User: The target is a cystatin domain-containing protein from Sinocyclocheilus grahami.

Target sequence: MSMPGGWSPVKPVTLEVIKICLEMRKQIEDNVENGSDSKVYIPLVYSSQIVNGTNYVVKVFLGGRDDGVCVHAKVHQALACSGGKLTLSGFQFPKTFGEPLNPF

Starting nanobody, numbered sequentially: EVQLVESGGGLVQPGGSLRLSCAASGYNSDIFYEGWYRQAPGKGREFVAAIIDDGITAYADSVKGRFTISRDNSKNTVYLQMNSLRAEDTAVYYCAAGSYDDLGRRYWGQGTQVTVSS

A model of the two together, with the target as the first chain:
């Protein structure tokens, strides 16, 4: 359980978070330079913050050469009574695999 | 410290199958990510497949539909079933694991050679 206004500890993605990442896949990939049609897209870890809806920051592994590259994406999910719309509200790229996921 | 030991590599004909194993020792309960990478001669290391804590899997496009990653938690072992092998699958295959405690730390095995040749 996260505190109101606070960010949860970083934890492995759940099926719910993966579904969110998949719905946002095109928008996230459009903002990164790793080849646009890359087929590697693996959500790894996330943190969430309950506000009017929920903010997520997610580390997504995009593959590539050597150890690969990640993006840290921020997604807002509106309240269900407001339609639950997902919005890409920010991202940080490039990120290394091991680089900590810090809420932003 | 976690140590990862790969096994199951070898010489196989095109179209054949191999099953790689990655046995972990020194495991604490903090490992959340396990995956396979490969490195062909003269090339960089590339991602092959991953499995995360809830059994969620992902694959590189070049292996999707042919390779299957799985985990047996009772044996602390991750498997990579490789079917319909092709010459371009020839590489040293490495197991990797990541921890919740230190996302910057990834543990690597020593690698196992897979050679696909007629």
């Amino acid at each position: 359980m996260s505190m109101p206004g606070g960010w949860s500890p970083v934890k492995p993605v759940t099926l719910e978070v993966i579904k969110i990442c998949l719905e946002m896949r095109k928008q996230i990939e459009d903002n990164v330079e790793n080849g646009s049609d890359s087929k590697v897209y693996i959500p790894l870890v996330y943190s969430s913050q309950i506000v009017n809806g929920t903010n997520y920051v997610v580390k997504v592994f995009l593959g590539g050469r050597d150890d690969g590259v990640c993006v840290h994406a921020k997604v807002h999910q509106a309240l269900a009574c407001s339609g639950g719309k997902l919005t890409l509200s920010g991202f940080q790229f490039p990120k290394t695999f091991g680089e900590p996921l810090n809420p932003f | 410290e976690v140590q990862l030991v790969e096994s199951g590599g070898g010489l196989v004909q095109p179209g054949g199958s191999l099953r790689l194993s990655c046995a972990a020792s020194g495991y604490n309960s903090d490992i959340f990510y396990e995956g396979w990478y490969r490195q062909a001669p003269g090339k960089g290391r590339e991602f092959v497949a991953a499995i995360i804590d809830d059994g969620i899997t992902a694959y590189a496009d070049s292996v999707k539909g042919r390779f299957t990653i799985s985990r047996d938690n009772s044996k602390n072992t991750v498997y990579l079933q490789m079917n319909s092998l092709r010459a371009e699958d020839t590489a040293v295959y490495y197991c990797a694991a990541g921890s919740y405690d230190d996302l910057g730390r990834r543990y690597w095995g020593q690698g196992t050679q897979v050679t696909v040749s007629s």

Expert: All structures and outcomes here are computational, so each verdict comes from a model and not from an assay.

User: What does Y33W/R106F do in the first round?

Expert: It is predicted to bind worse, so the starting design stays the reference. There, Y33 in the binder's CDR1 rests on target L44, while R106 in CDR3 lies against target F97 and forms a salt bridge with D67. The variant cannot be placed reliably, leaving it unclear whether either new aromatic ring fits.

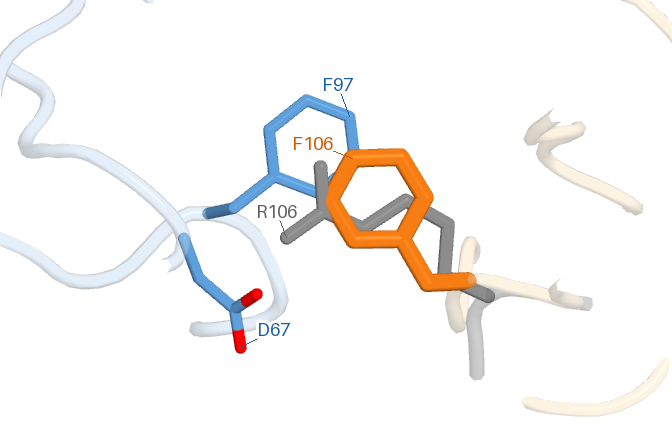
R106F near target D67 and F97, with the variant laid onto the earlier pose, the old side chain gray, the new one orange and target residues blue. Dashes in these pictures mark polar contacts in a single prediction; the description keeps to bonds found in a majority of the models.

User: What about Y33W/I52V/G104Q?

Expert: This ranks lower, with no dependable binding geometry. In the reference, I52 in CDR2 only grazes target P43, and G104 in CDR3 grazes target G98. Y33W appears in both rounds so far, hinting that tryptophan is too bulky beside target L44, but neither round isolates it.

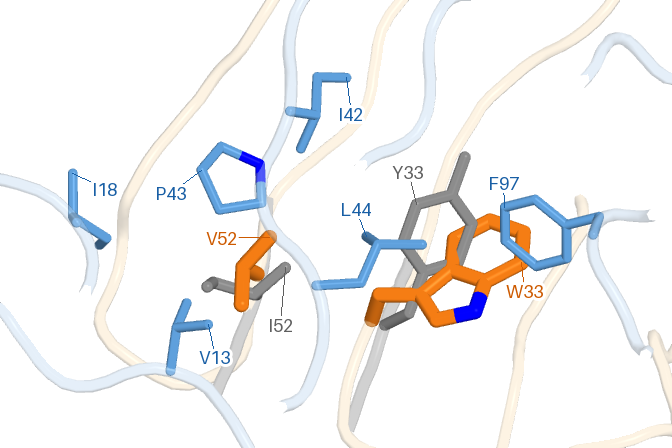
I52V and Y33W near target I18, I42, P43, L44 and F97.

User: And I52V/G104E/R106H?

Expert: The combination is expected to reduce affinity. It shortens binder residue 52, puts an acid near target G98 and replaces the arginine paired with target D67. The pose is too uncertain to show which change matters.

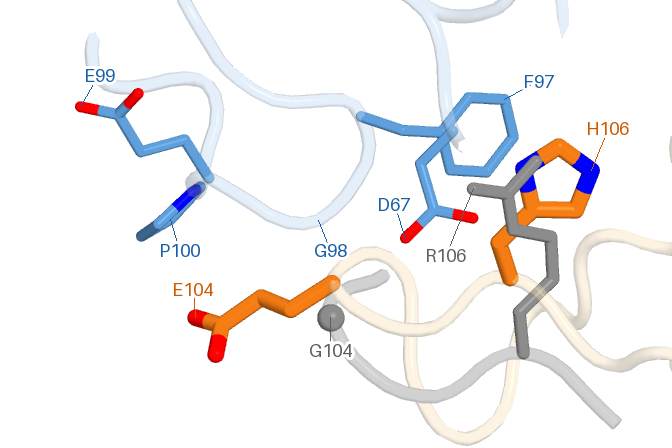
G104E and R106H near target D67, F97, G98, E99 and P100.

User: How does L103D/R106K fare?

Expert: It is predicted to be damaging. Lysine keeps the positive charge at binder position 106, but aspartate replaces a CDR3 leucine that sits against target V45. A charge may suit that nonpolar strand residue poorly, although no trustworthy pose emerges to check this.

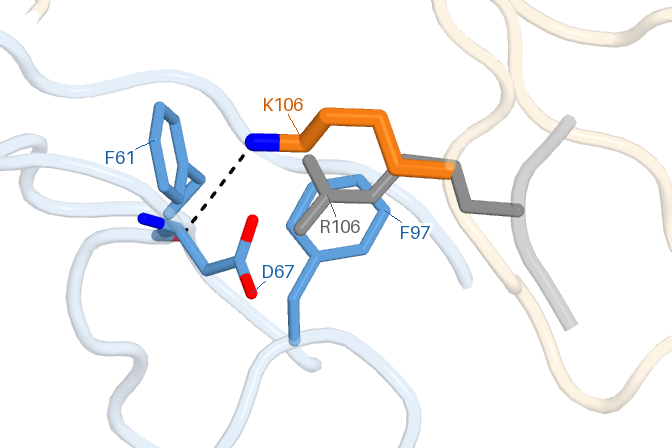
R106K near target F61, D67 and F97.

User: What happens with F32Y/I56L/A58P?

Expert: It ranks below the reference, still the starting design. Binder F32 in CDR1 originally meets target V45, while in CDR2, I56 meets L15 and I18 of the target helix and A58 meets target I42. Proline could distort the binder's backbone, but the variant's placement is unresolved and the cause remains open.

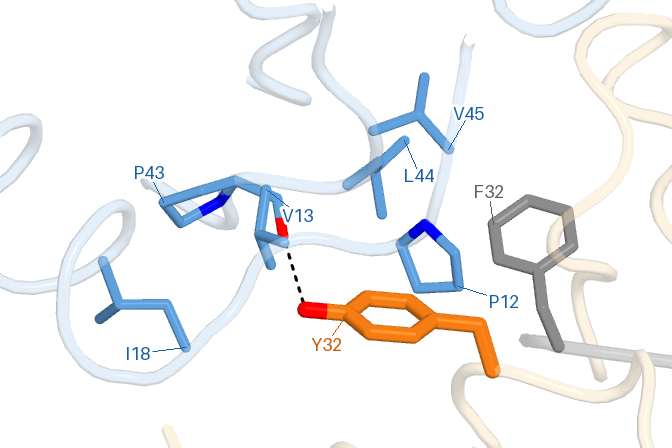
F32Y near target P12, P43, L44 and V45.

User: What comes of D54F/I56W?

Expert: This pair is expected to enhance affinity and becomes the reference. Binder D54 has no consistent partner, whereas F54 lies against target T14 and L15. W56 keeps the contact with target I18 and trades L15 for L22 and P43. Covering more of the nonpolar helix surface plausibly helps, though the credit cannot be divided between the substitutions.

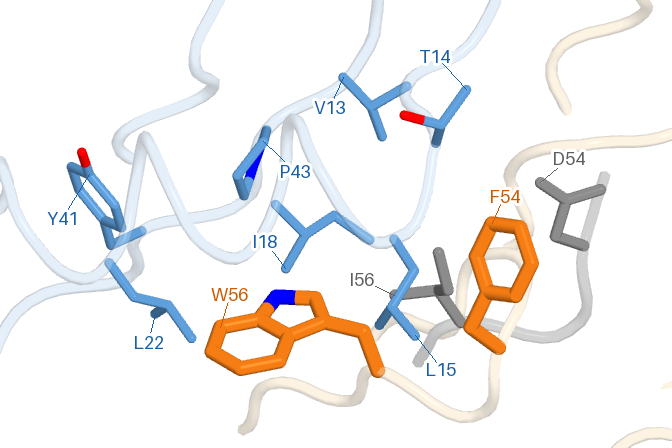
I56W and D54F near target T14, L15, I18, L22 and P43.

User: What does Y33F do on its own?

Expert: The predicted binding is far worse, so Y33 stays. In the reference, this tyrosine touches target L44 and F97, and without its hydroxyl the model finds no convincing pose. The hydroxyl therefore seems important, but the contacts show no hydrogen bond that would explain why.

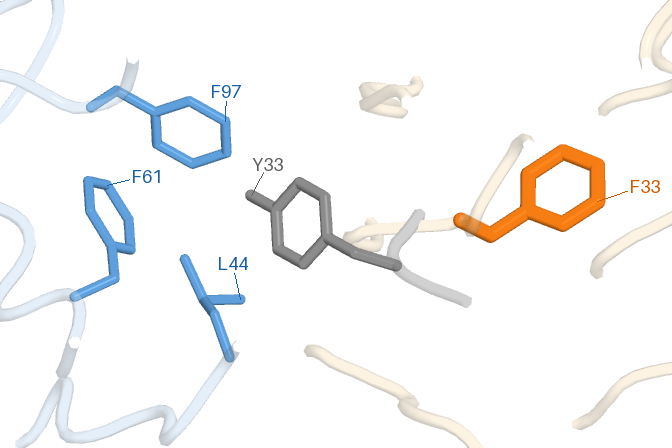
Y33F near target L44, F61 and F97.

User: And G104F?

Expert: It ranks far higher and is carried into the reference. Glycine only brushes target F97 and G98, while phenylalanine reaches target K59 and settles against G98, P100 and L101 in the loop near the C-terminus. The ring probably buries surface that glycine leaves uncovered, and this gain belongs to a single substitution.

Elsewhere, binder L103 picks up target K11. Binder W56 exchanges target P43 for I42 and gains a hydrogen bond to the backbone of target Y41.

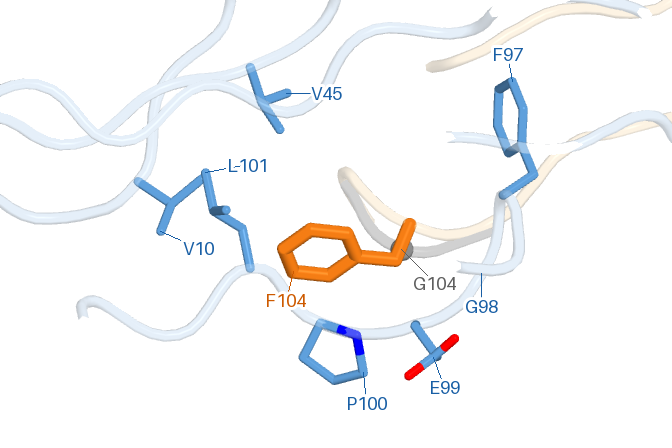
G104F near target V10, V45, G98, P100 and L101.

User: How does R106L compare?

Expert: It is predicted to be tolerated, ranking about level, and the reference keeps R106. That arginine now touches target D67 and F97 and hydrogen-bonds to the D67 backbone. Leucine retains only F97, and binder L103 loses target K11. The positive charge and hydrogen bond at position 106 thus appear dispensable in this design.

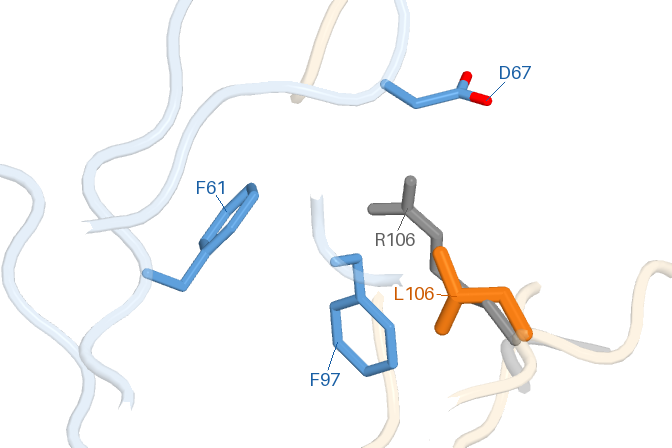
R106L near target F61, D67 and F97.

User: What about Y33F/I52L/R106L?

Expert: A large drop in affinity is predicted. Binder F33 keeps target L44 but loses F97, and L52 keeps target I42 but loses I18. L106 still touches target D67 and F97, without the hydrogen bond. Binder W56 also loses its bond to target Y41, while framework F47 gains a backbone bond with target G64. Y33F is the leading suspect, since it ranks far lower alone and R106L does not.

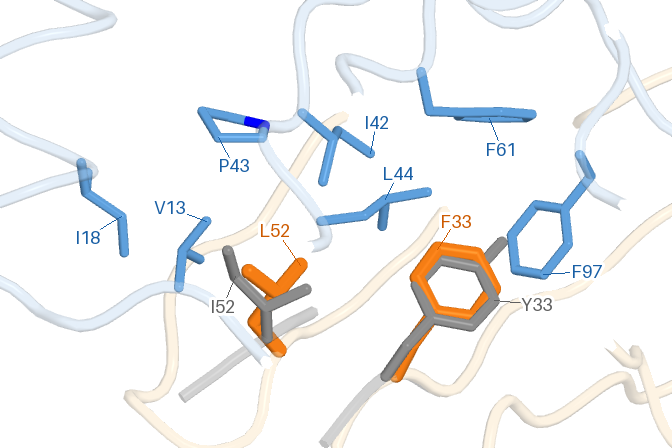
I52L and Y33F near target I18, I42, L44 and F97.

User: What is the outcome of D53K/R106I?

Expert: It ranks far lower, with no credible pose. Binder D53 in CDR2 only skims target I18, so its contacts explain little. Reversing its charge might disturb the loop, or isoleucine, which branches nearer the backbone than leucine, might fit poorly beside target F97.

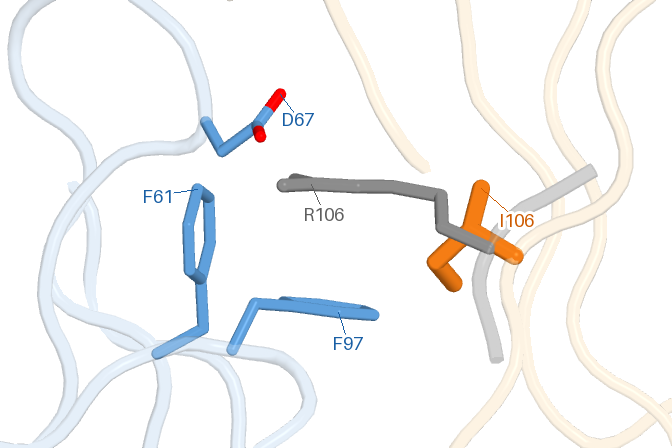
R106I near target F61, D67 and F97.

User: And D53L/F54N/R106E?

Expert: This is predicted to be very damaging, and its placement is uncertain. Asparagine removes the binder ring covering target T14, L15 and I18, while glutamate brings a negative charge toward target D67. Lost nonpolar contact and repulsion are both plausible, but neither can be separated from D53L.

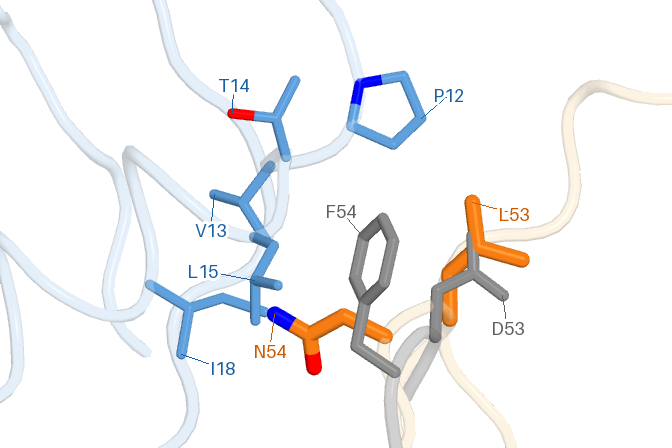
F54N and D53L near target T14, L15 and I18, with the variant laid onto the earlier pose.

User: How does F54Y/L103D/F104W do?

Expert: It is expected to reduce affinity sharply. Binder L103 nestles among target V10, K11, P12 and V45, whereas D103 leaves them and just grazes G98. Y54 keeps target T14 and L15 but loses I18. W104 holds the phenylalanine's partners and adds target V10 and V45, so the lost leucine contacts seem a likelier cause than the larger ring.

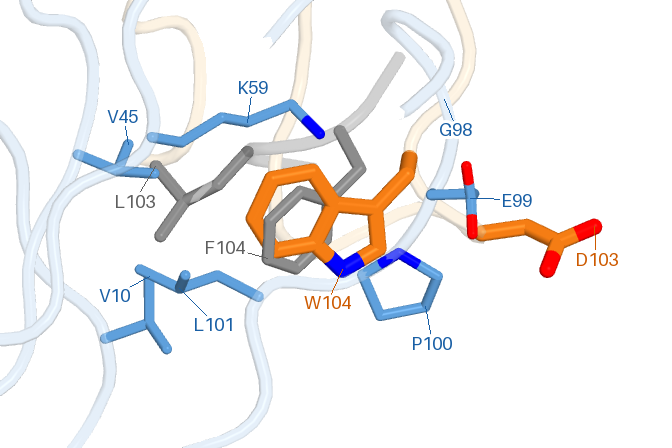
F104W and L103D near target V10, V45, K59, G98, P100 and L101.

User: What does L103E do alone?

Expert: It ranks far below the reference. Like aspartate, glutamate abandons target V10, K11, P12 and V45 and makes only a glancing contact with G98. Binder F104 picks up V45, but CDR2 shifts too, with I52 losing target I42 and F54 losing target I18. This isolated substitution suggests that the largely nonpolar patch needs a hydrophobic partner at position 103.

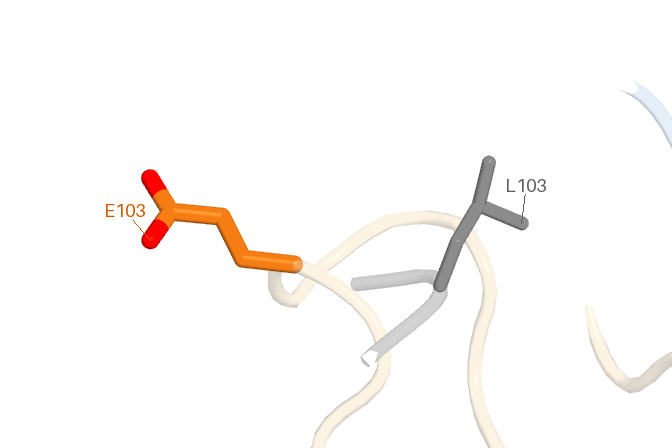
L103E, with the old binder laid onto the new pose and no target residue close enough to be drawn.

User: What about F32L/D53E/L103V?

Expert: It is predicted to bind far worse. Binder L32 keeps target P12 but loses V45, V103 retains only target V45, and E53 has no lasting contact. Binder Y33 also slips off target L44. The smaller side chains at 32 and 103 may be unable to span the patch, although the effects are combined here.

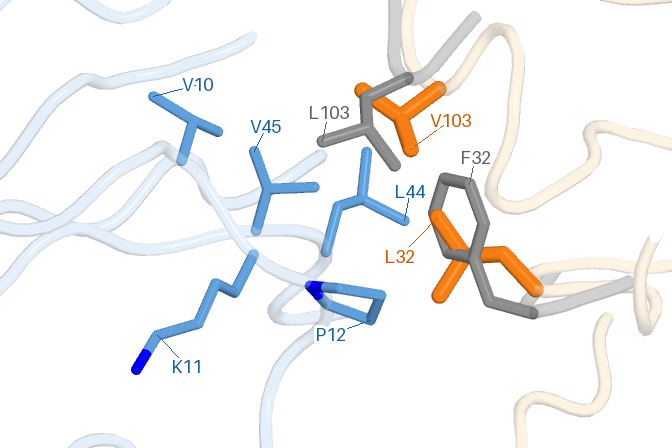
F32L and L103V near target V10, K11, P12, L44 and V45.

User: And F32Y by itself?

Expert: Predicted affinity is essentially unchanged, and F32 stays in the reference. Tyrosine keeps target P12 and V45 and adds L44, while binder I52 loses target I18 and binder L103 loses target K11. The site seems to accept either ring, so the earlier drop with F32Y/I56L/A58P may come from the other substitutions.

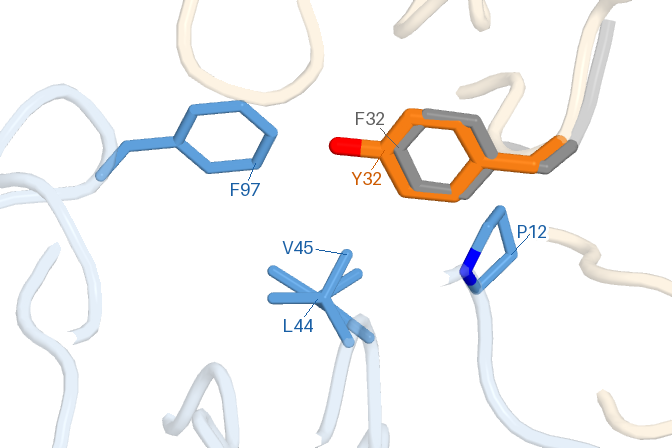
F32Y near target P12, L44, V45 and F97.

User: What does I52L do alone?

Expert: It ranks about the same and is not carried forward. Isoleucine touches target I18 and I42, and leucine keeps only I18. Binder W56 trades target L22 and the Y41 hydrogen bond for I18, while framework Y37 and R45 gain contacts with target F61 and D66, respectively. Either isomer appears acceptable, which further implicates Y33F in the Y33F/I52L/R106L result.

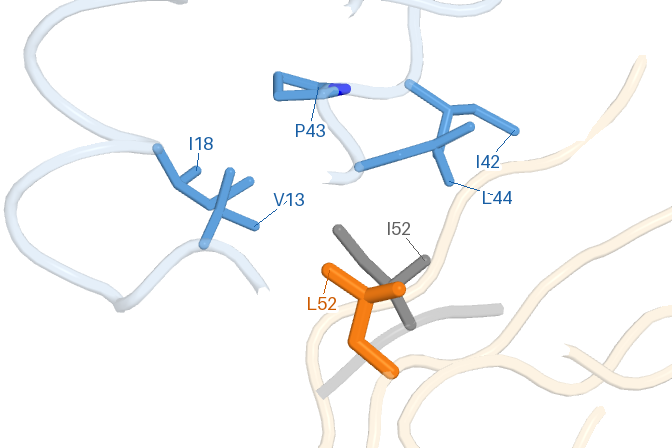
I52L near target I18, I42, P43 and L44.

User: How does W56V/Y100S/R106L fare?

Expert: It is predicted to be advantageous and becomes the reference. Binder W56 touches target L22 and I42 and bonds to the Y41 backbone, whereas V56 only brushes I18 and I42. In CDR3, S100 keeps just a trace of tyrosine's contact with target P12, and L106 retains target F97 but loses D67.

These losses do not explain the gain. Smaller side chains may let the binder settle differently, since its Y33, Y37 and I52 now reach target I42, D67 and P43, respectively, though F47 loses target I42 and L103 loses target K11. No substitution earns individual credit, and R106L alone is neutral.

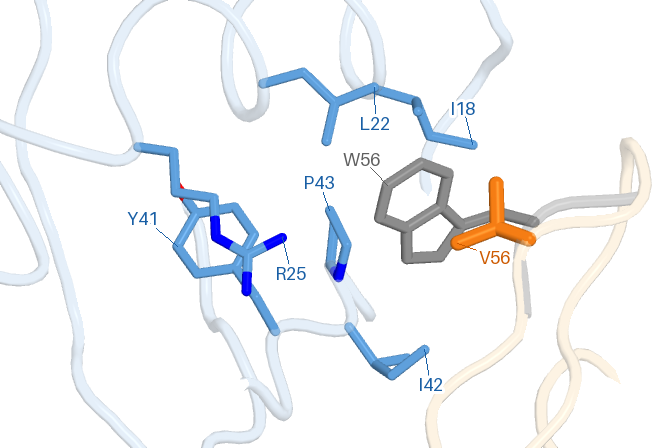
W56V near target I18, L22, Y41, I42 and P43.

User: Which design is best overall?

Expert: The reference from that last round, which carries D54F/I56V/Y100S/G104F/R106L relative to the start. It ranks far higher than the starting nanobody, and its interface is predicted with confidence.

Final sequence: EVQLVESGGGLVQPGGSLRLSCAASGYNSDIFYEGWYRQAPGKGREFVAAIIDFGVTAYADSVKGRFTISRDNSKNTVYLQMNSLRAEDTAVYYCAAGSSDDLFRLYWGQGTQVTVSS

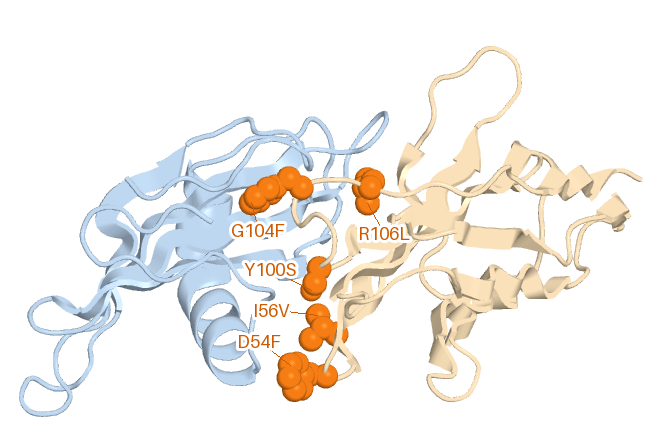
The whole final complex, with the target pale blue, the binder pale orange and side chains that differ from the start as orange spheres.

User: What does this target want from a binder?

Expert: The predictions favor broad nonpolar coverage. In CDR3, they favor phenylalanine at 104 against the target loop from G98 to L101, the clearest single gain, and leucine at 103 against target V10 and P12. In CDR1, they favor phenylalanine or tyrosine at 32 over target P12 and V45, and specifically tyrosine at 33 beside target L44 and F97.

In CDR2, isoleucine or leucine suits position 52 near target I18. Phenylalanine at 54 covers target T14, L15 and I18, though its benefit is seen only in combination. The framework completes the modelled interface, with F47 against target V40 and F61, and R45 forming a backbone bond with target D66 and a salt bridge with D67. Positions 56 and 100 apparently need no large ring, and 106 accepts leucine beside target F97.

The predictions argue most clearly against an acid at 103 and against removing the hydroxyl of Y33. Shrinking 32 or 103, placing tryptophan at 33, putting a polar residue at 104 and replacing D53 also accompany lower rankings, but only alongside other substitutions, so those cautions are less certain.